The target was the flagellar biosynthesis protein FlhA from Roseburia intestinalis.

Target sequence: MTEYVRQSLKKAISSKYFPANETTSVITLDPKVEQEIMASVKQTEQGAYLTLDPETTKAIMNSVQNEVTKLENMGKTPIVITSPIVRMYFKKLTEDYFKDLIVVSYNEIESNVELQSVGIISRDGDK

Starting nanobody, numbered sequentially along its chain: DVQLVESGGGLVQPGGSLRLSCAASESIDGSYAMAWYRQGPGEQRELVAVIDPFDIITYADSVKGRFTISRDNAKNMVYLLMSNLRPEDTAVYYCNRLFFGPWGQGTQVTVSS

The two are predicted to dock like this:
């Protein structure tokens, strides 16, 4: 994807989900979760896939459910912010269970946006 | 909770160089995307450079090729090396976790002949 196309998508995404002059509540990933996801990526000549064990996957999915429920109870759209390299893998991991979950990497967000983390997706649950 | 203190600003002639430093009050461990922002007089704060937890670096077009962001996780430091400075680089420079407040005092950089 060219930088021009990314910049155009960036403005559209920011307008839709991150209103100007507001602090937007989002869910973030525990850096350890991002590292576990990336460590589980297997690169082959046919593409990449995740090798997360079922126990870790279940812990992450339970954490996602908890944070999504929290934002929905607050009347807010559940949005997860990730590192760019993690975004596609996290989306693949969650899309079958959380089809409407908005997953955005921070390089897709306009530079003038301000965020507040109201939840962290972690392997250890409420930690 | 984590406090970030910017330093290294000053008055410099066009074409000059400065290195800004950002000290964290507790370990940042490379676990967060860190950013330098700047705000010129009467302007909105703009993102200048980002270094993410995977050491992927992004620059604003206006500084690309002239500024270098780096970090030293052992010292809890983030740096911005600014070269070939121009009057339009005059601003208060802020270091922070990307997109998240709160904001520190910043460090003033003034580029004038």
């Amino acid at each position: 994807m060219t930088e021009y196309v990314r910049q155009s998508l960036k403005k559209a995404i920011s307008s839709k989900y991150f209103p100007a002059n507001e602090t937007t509540s989002v869910i973030t990933l525990d850096p350890k979760v991002e590292q576990e996801i990336m460590a589980s990526v297997k690169q082959t000549e046919q593409g990449a896939y995740l090798t997360l064990d079922p126990e870790t996957t279940k812990a992450i999915m339970n954490s996602v459910q908890n944070e999504v429920t929290k934002l929905e109870n607050m009347g807010k759209t559940p949005i997860v912010i990730t590192s760019p390299i993690v975004r596609m893998y996290f989306k693949k991991l969650t899309e079958d269970y959380f089809k409407d979950l908005i997953v955005v990497s921070y390089n897709e967000i306009e530079s003038n946006v301000e965020l507040q983390s109201v939840g962290i997706i972690s392997r250890d649950g409420d930690k | 909770d984590v406090q970030l203190v910017e330093s290294g600003g000053g008055l410099v002639q066009p074409g000059g160089s400065l290195r800004l430093s950002c000290a964290a009050s507790e370990s940042i461990d490379g676990s967060y995307a860190m950013a330098w922002y700047r705000q010129g007089p009467g302007e909105q704060r703009e993102l200048v450079a980002v270094i993410d937890p995977f050491d992927i670096i992004t620059y604003a077009d206006s500084v690309k090729g002239r500024f270098t962001i780096s970090r030293d996780n052992a010292k809890n430091m983030v740096y911005l090396l600014m070269s070939n400075l121009r009057p339009e680089d005059t601003a208060v420079y802020y270091c922070n976790r990307l997109f998240f407040g709160p904001w520190g005092q910043g460090t003033q950089v003034t580029v004038s002949s």

All structures and binding outcomes here are computed predictions, with no experimental measurements behind them.

## Variant 1: Asp52Leu

Asp52Leu, in the binder's CDR2 loop, was flagged for a large predicted loss of affinity against the starting design, the first incumbent. Asp52 had both packed against target Tyr106 and formed a hydrogen bond with it. Leucine is similar in shape, but its side chain cannot form that bond, which probably accounted for the loss. The variant could not be placed reliably on the target and was not kept.

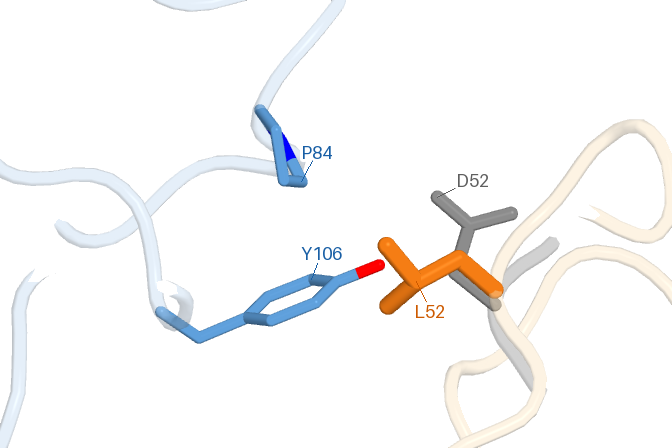
Asp52Leu overlaid on the incumbent's pose, with the old side chain in gray, the new one in orange and target Pro84 and Tyr106 in blue. Only one of the repeated predictions is pictured each time, with dashes for its possible hydrogen bonds; some don't hold up in repeat predictions, and the text doesn't count them.

## Variant 2: Tyr32Met/Phe99Ile

The Tyr32Met/Phe99Ile variant was predicted to engage the target far less strongly than the incumbent did. Binder Tyr32, in CDR1, had only grazed target Pro31. Binder Phe99, in CDR3, had nestled among target Tyr106, Ile109, Ser111, Val113 and Leu115, with a backbone-to-backbone hydrogen bond to Leu115. No dependable pose emerged for the variant. These extensive contacts made position 99 the likelier cause, although the pair alone could not establish that.

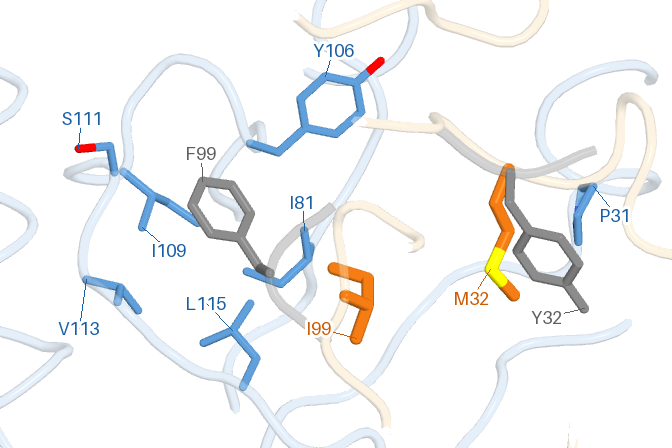
Tyr32Met/Phe99Ile overlaid on the incumbent's pose, near target Pro31, Tyr106, Ile109 and Leu115.

## Variant 3: Ala33Leu

Ala33Leu, when placed in the incumbent's CDR1, shifted predicted binding unfavorably. The alanine's methyl group had rested against target Tyr106, whereas the leucine variant had no well-defined binding mode. Binder Asp52, Leu98 and Phe99 also surrounded that tyrosine, so there may have been too little room for a larger side chain.

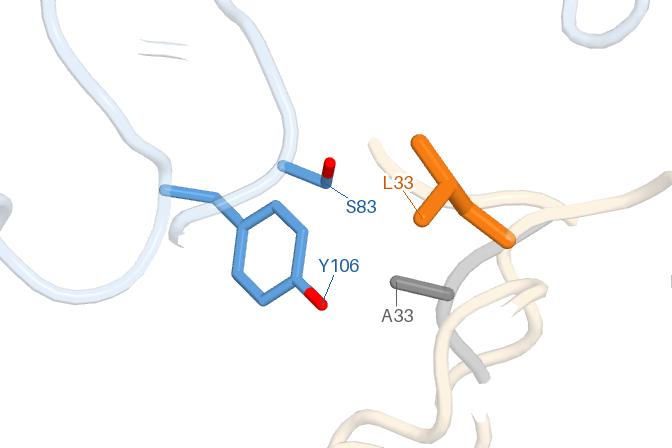
Ala33Leu beside target Ser83 and Tyr106.

## Variant 4: Asp52Val

Bearing Asp52Val, the binder was predicted to bind much less strongly than the incumbent. Its position on the target became uncertain. Like leucine, valine offers no polar group to take over the aspartate's hydrogen bond to target Tyr106. The similar results from two nonpolar side chains of different size suggested that packing alone was insufficient here.

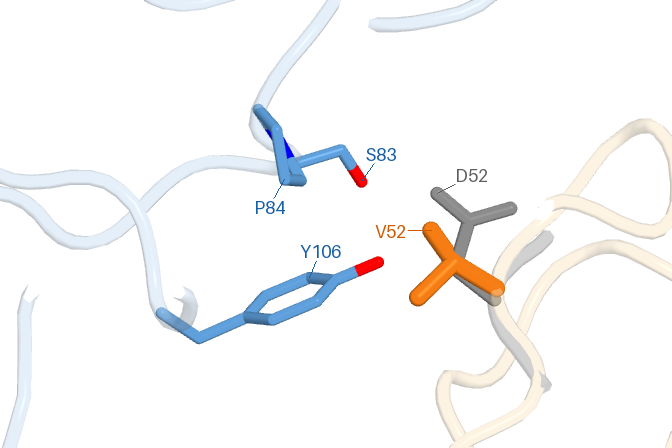
Asp52Val overlaid on the incumbent's pose, with target Ser83, Pro84 and Tyr106.

## Variant 5: Phe99Ser

The binder carrying Phe99Ser fell far short of the incumbent in computed binding. Serine is small and polar, and presumably could not cover the largely hydrophobic patch of target Tyr106, Ile109, Val113 and Leu115 where the phenyl ring had lain. The modelled complex was too uncertain to assign new contacts.

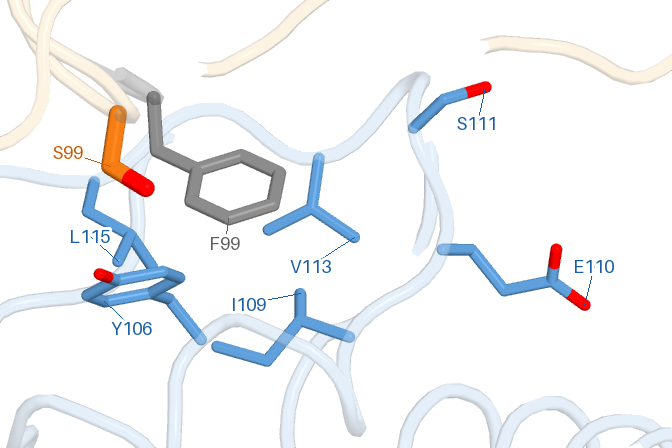
Phe99Ser overlaid on the incumbent's pose, among target Tyr106, Ile109, Val113 and Leu115.

## Variant 6: Phe99Trp

With Phe99Trp, recognition of the target was expected to deteriorate sharply relative to the incumbent. Tryptophan preserved aromatic character, yet no reliable pose was found. Its fused rings may have been too large for the space that phenylalanine had occupied between target Tyr106 and Leu115.

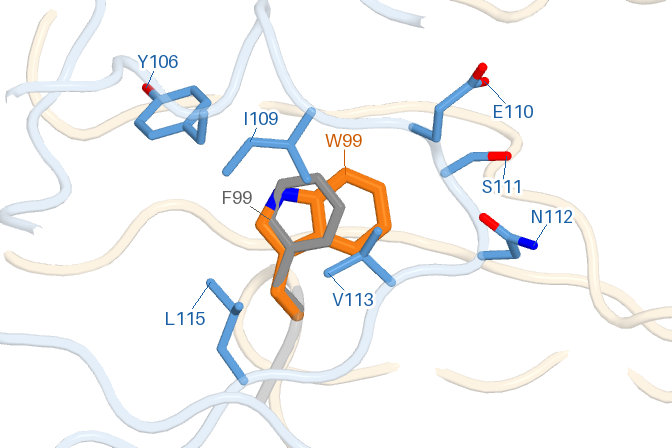
Phe99Trp overlaid on the incumbent's pose, with target Tyr106, Ile109, Ser111, Val113 and Leu115.

## Variant 7: Phe99Ile

Phe99Ile alone was flagged for a large predicted drop in affinity from the incumbent. The phenylalanine's contacts again gave way to an unresolved complex, so this replacement was sufficient to explain the result of variant 2. Isoleucine is hydrophobic but branched, which suggested that this part of the target favored a flat ring over hydrophobic bulk as such.

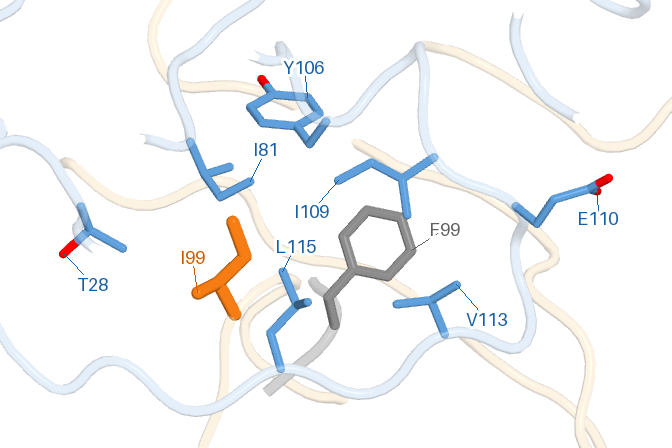
Phe99Ile overlaid on the incumbent's pose, near target Ile81, Tyr106, Ile109, Val113 and Leu115.

## Variant 8: Phe54Lys

The Phe54Lys variant was modelled as engaging the target far more weakly than the incumbent, which was still the starting design. In CDR2, Phe54 had contacted target Glu34, Met38, Ser83, Ile85 and Val86. Lysine could in principle pair with the glutamate, but no credible placement resulted. A flexible, charged side chain was probably a poor match for the three nonpolar members of this patch.

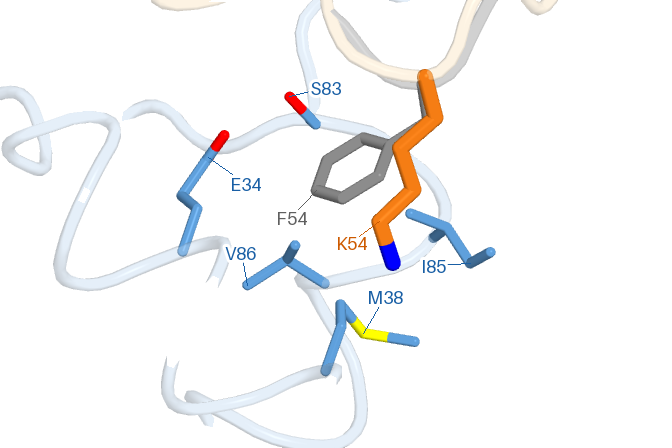
Phe54Lys overlaid on the incumbent's pose, with target Glu34, Met38, Ser83, Ile85 and Val86.

## Variant 9: Phe99His

Placed in the incumbent, Phe99His shifted predicted binding favorably and was carried forward. Histidine kept the packing against target Tyr106, Ile109 and Leu115 and the backbone pairing with Leu115. It gave up contact with target Ser111 and Val113 but added a hydrogen bond to the backbone of Tyr106. The binder also shifted position, bringing its Tyr32 against target Thr28.

Unlike serine, isoleucine and tryptophan, histidine shares phenylalanine's single flat ring, which probably explained why it fitted. The gain could have come from the new hydrogen bond, the altered pose or both.

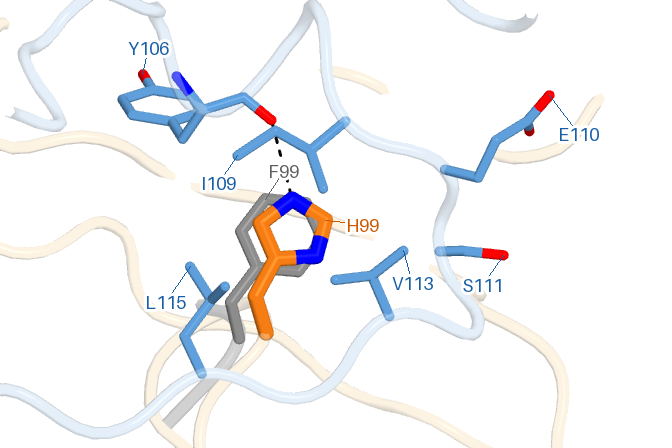
Phe99His among target Tyr106, Ile109, Ser111, Val113 and Leu115.

## Variant 10: Pro53His

With Pro53His in CDR2, the binder was predicted to bind more strongly and became the incumbent. Proline had only brushed target Ser83, whereas histidine reached target Pro31 and Glu34 and formed a hydrogen bond with the latter. Elsewhere, binder Ile56 settled against target Ile85, and binder Ser31 lost its packing against target Pro31. The improvement plausibly came from putting a hydrogen-bond donor within reach of an acidic residue on the target helix.

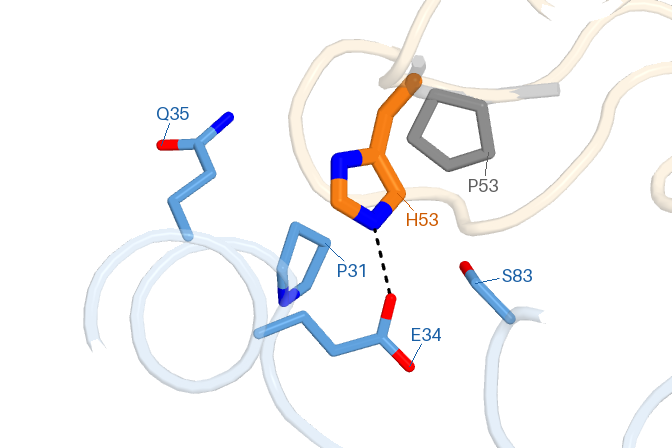
Pro53His beside target Pro31, Glu34, Gln35 and Ser83.

## Variant 11: Tyr32Trp/Asp52Asn

The binder carrying Tyr32Trp/Asp52Asn underperformed the incumbent by a wide margin in predicted binding. Binder Tyr32 had lain against target Thr28 and Thr82, and Asp52 had still held its hydrogen bond to target Tyr106. The variant's contacts could not be assigned reliably. Tryptophan may have crowded the interface, or neutral asparagine may have been a weaker partner than a carboxylate for the target tyrosine. Neither replacement was tested alone, and neither was kept.

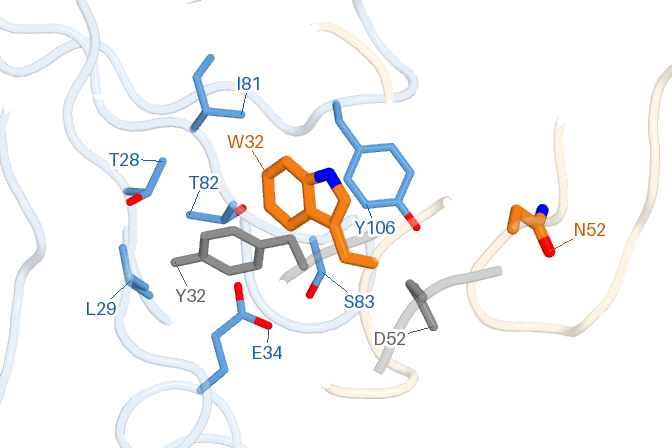
Tyr32Trp/Asp52Asn with target Thr28, Glu34, Thr82 and Tyr106.

## Variant 12: Tyr32Ile/Gly101Arg

With Tyr32Ile/Gly101Arg, recognition of the target was expected to improve, and both replacements entered the incumbent. Where tyrosine had contacted target Thr28 and Thr82, isoleucine fitted against Leu29, Glu34, Thr82, Ser83 and Tyr106. In CDR3, Gly101 had scarcely reached target Leu115. Arginine formed a backbone-to-backbone hydrogen bond with that residue, lay against target Thr23 and Glu114, and hydrogen-bonded to Gln116.

Binder Val50, His99 and Phe100 gained contacts with target Tyr106, Ser111 and Thr28, respectively. Binder Leu47 left target Ser111, and His99 lost its bond to the target Tyr106 backbone. A compact side chain at 32 may have allowed a closer fit, while the long, polar arginine extended contact along the target strand, but their contributions could not be separated.

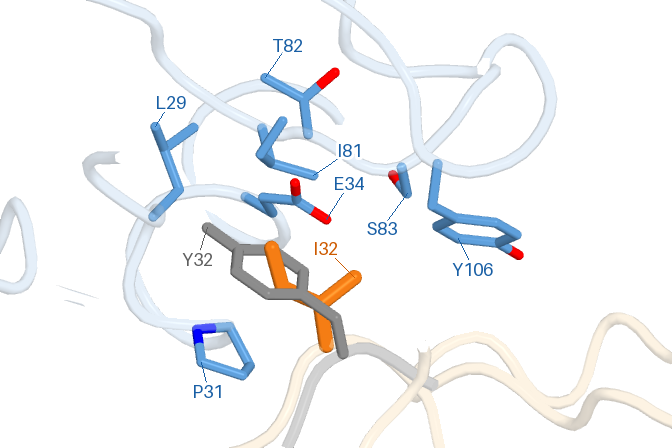
Tyr32Ile among target Leu29, Glu34, Thr82, Ser83 and Tyr106.

## Variant 13: Ser31Phe

Ser31Phe, in CDR1, was flagged for a predicted affinity gain over the incumbent and was retained. Both serine and phenylalanine made only marginal contact with target Pro31, so local contacts did not explain the result. Binder His53 gained a hydrogen bond to target Gln35 and lost packing against Glu34, which left an indirect effect possible.

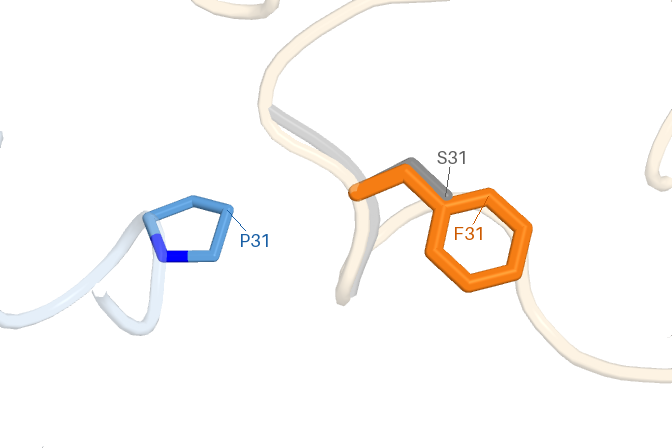
Ser31Phe near target Pro31.

## Variant 14: His99Phe

The His99Phe variant was predicted to engage the target about as strongly as the incumbent did, and histidine stayed. By this stage, His99 packed against target Ile109, Ser111 and Leu115 and hydrogen-bonded to the Val113 backbone. Phenylalanine exchanged that bond for packing against target Tyr106 and Val113, keeping the backbone pairing with Leu115. Binder Ala33 lost contact with target Tyr106, and binder His53 lost its bond to target Gln35. Histidine's earlier advantage thus appeared to depend on the surrounding residues.

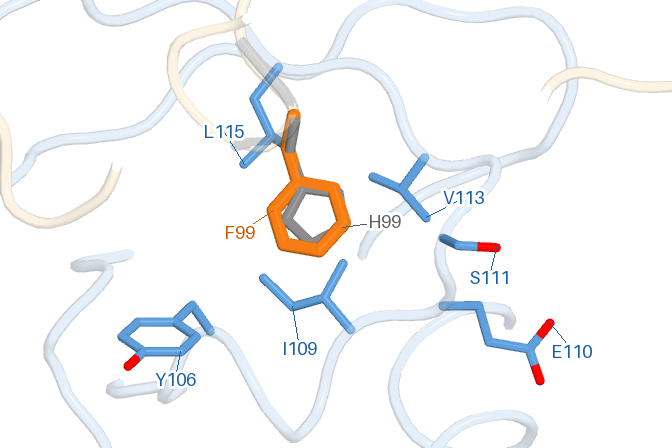
His99Phe with target Tyr106, Ile109, Ser111, Val113 and Leu115.

## Variant 15: Phe54Asn

Introduced into the incumbent, Phe54Asn shifted computed binding unfavorably and was dropped. The phenyl ring had spanned target Glu34, Gln35, Met38, Ser83, Ile85 and Val86, while asparagine only skimmed Ser83 and Ile85. Neighboring binder His53 regained packing against target Glu34 but lost both packing and hydrogen bonding with Gln35. Together with the lysine result, this pointed to a need for a large nonpolar surface at position 54.

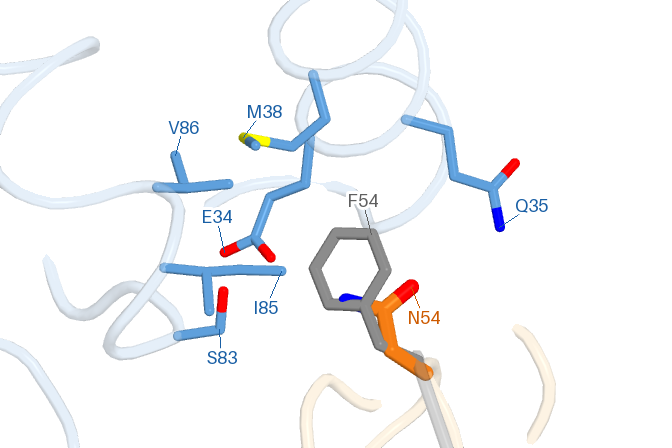
Phe54Asn beside target Glu34, Gln35, Met38, Ser83, Ile85 and Val86.

## Variant 16: Ile56Phe/Arg97Gly

Bearing Ile56Phe/Arg97Gly, the binder was predicted to bind less strongly than the incumbent. In CDR2, isoleucine's packing against target Ile85 gave way to a glancing contact between phenylalanine and target Tyr106. In CDR3, Arg97 had lightly touched target Thr28 and Ser117, and glycine made no consistent contact.

Framework Arg45 gained a salt bridge with target Glu114, but binder Arg101 lost its contact with that glutamate and its hydrogen bond to target Gln116. The bond from binder His53 to target Gln35 also disappeared. Glycine may have loosened CDR3, although this pair did not isolate its effect.

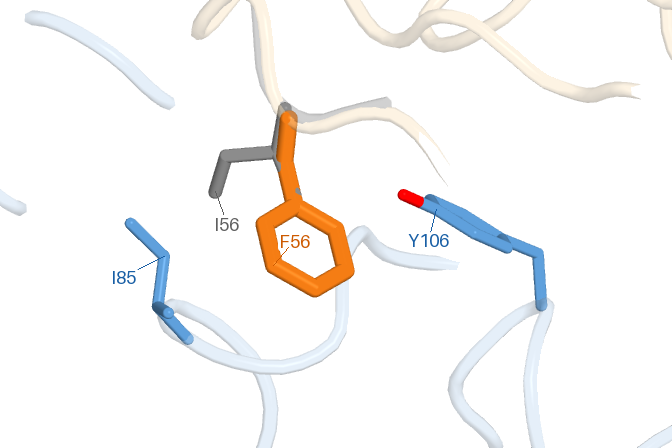
Ile56Phe with target Ile85 and Tyr106.

## Variant 17: Phe100Trp

The binder carrying Phe100Trp in CDR3 greatly underperformed the incumbent in modelled binding. Tryptophan contacted the same target residues as phenylalanine: Val26, Thr28, Leu115, Gln116 and Ser117. Binder Arg101 lost its hydrogen bond to target Gln116, while framework Arg45 gained a salt bridge with target Glu114 and framework Leu47 a backbone hydrogen bond to target Ser111. The larger ring may have disturbed the loop's fit, but the contacts did not account for so large a loss.

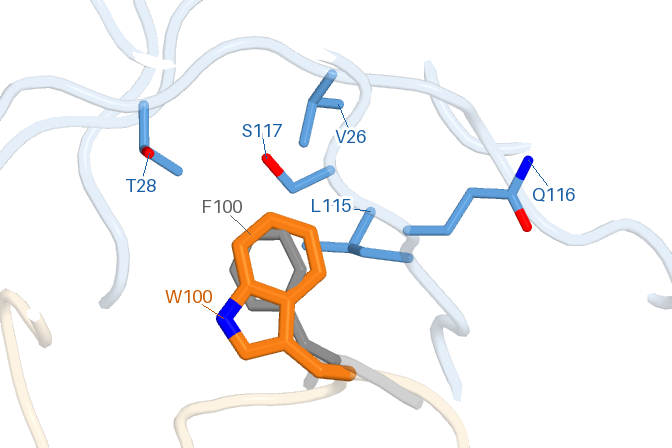
Phe100Trp against target Val26, Thr28, Leu115, Gln116 and Ser117.

## Variant 18: Ile56Phe

With Ile56Phe alone, recognition of the target was expected to continue essentially unaltered, and the incumbent stood. Phenylalanine made only slight contact with target Ile85, where isoleucine had packed, so that packing seemed to contribute little. The loss in variant 16 therefore probably arose from Arg97Gly, alone or in combination with Ile56Phe.

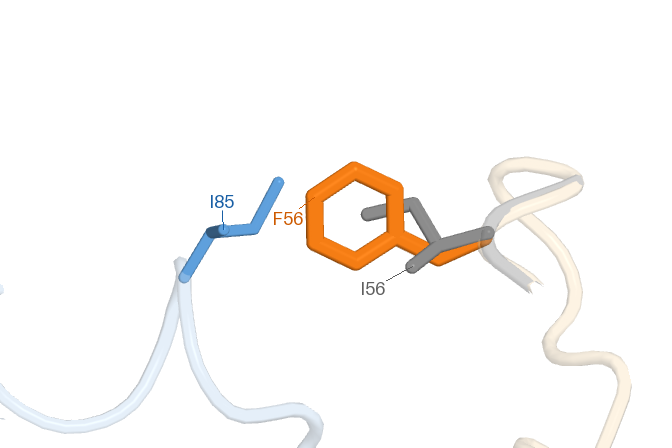
Ile56Phe near target Ile85.

## Final design and target preferences

The best design was variant 13, which carried Ser31Phe/Tyr32Ile/Pro53His/Phe99His/Gly101Arg. It was predicted to bind far better than the starting nanobody, and its interface was modelled with confidence.

Final sequence: DVQLVESGGGLVQPGGSLRLSCAASESIDGFIAMAWYRQGPGEQRELVAVIDHFDIITYADSVKGRFTISRDNAKNMVYLLMSNLRPEDTAVYYCNRLHFRPWGQGTQVTVSS

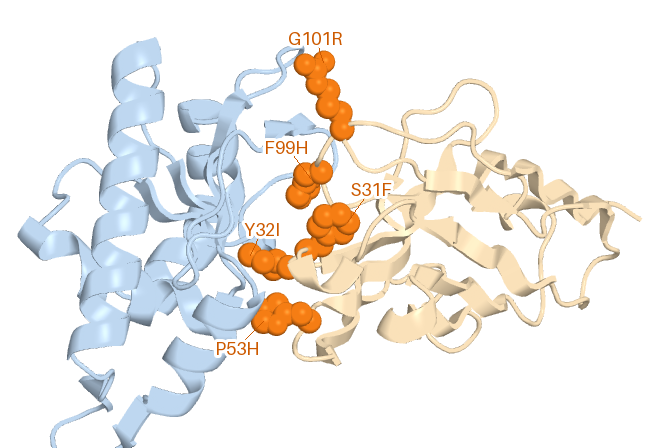
The final complex, with the target in pale blue, the binder in pale orange and side chains that differ from the start as orange spheres.

The predictions favored a binder that enclosed target Tyr106 with Ile32, Ala33, Asp52 and Leu98. Position 33 preferred small alanine to leucine, and position 52 preferred hydrogen-bonding aspartate to nonpolar side chains. Toward the target helices, the favored arrangement was a polar ring at binder position 53, bonding to target Glu34 and Gln35, and a hydrophobic ring at 54, covering target Met38, Ile85 and Val86.

In CDR3, position 99 called for a single flat ring, histidine or phenylalanine, with its backbone paired to target Leu115. Binder Phe100 and Arg101 continued the interface along the target strands, although Arg101 was assessed only together with Ile32. At the periphery, binder Phe31 helped for unclear reasons, and position 56 accepted either isoleucine or phenylalanine.

The predictions argued against tryptophan at 99 or 100, serine or isoleucine at 99, charged or small polar residues at 54, and probably glycine at 97. At the central positions, they favored matched size and shape with well-placed hydrogen bonds over added bulk.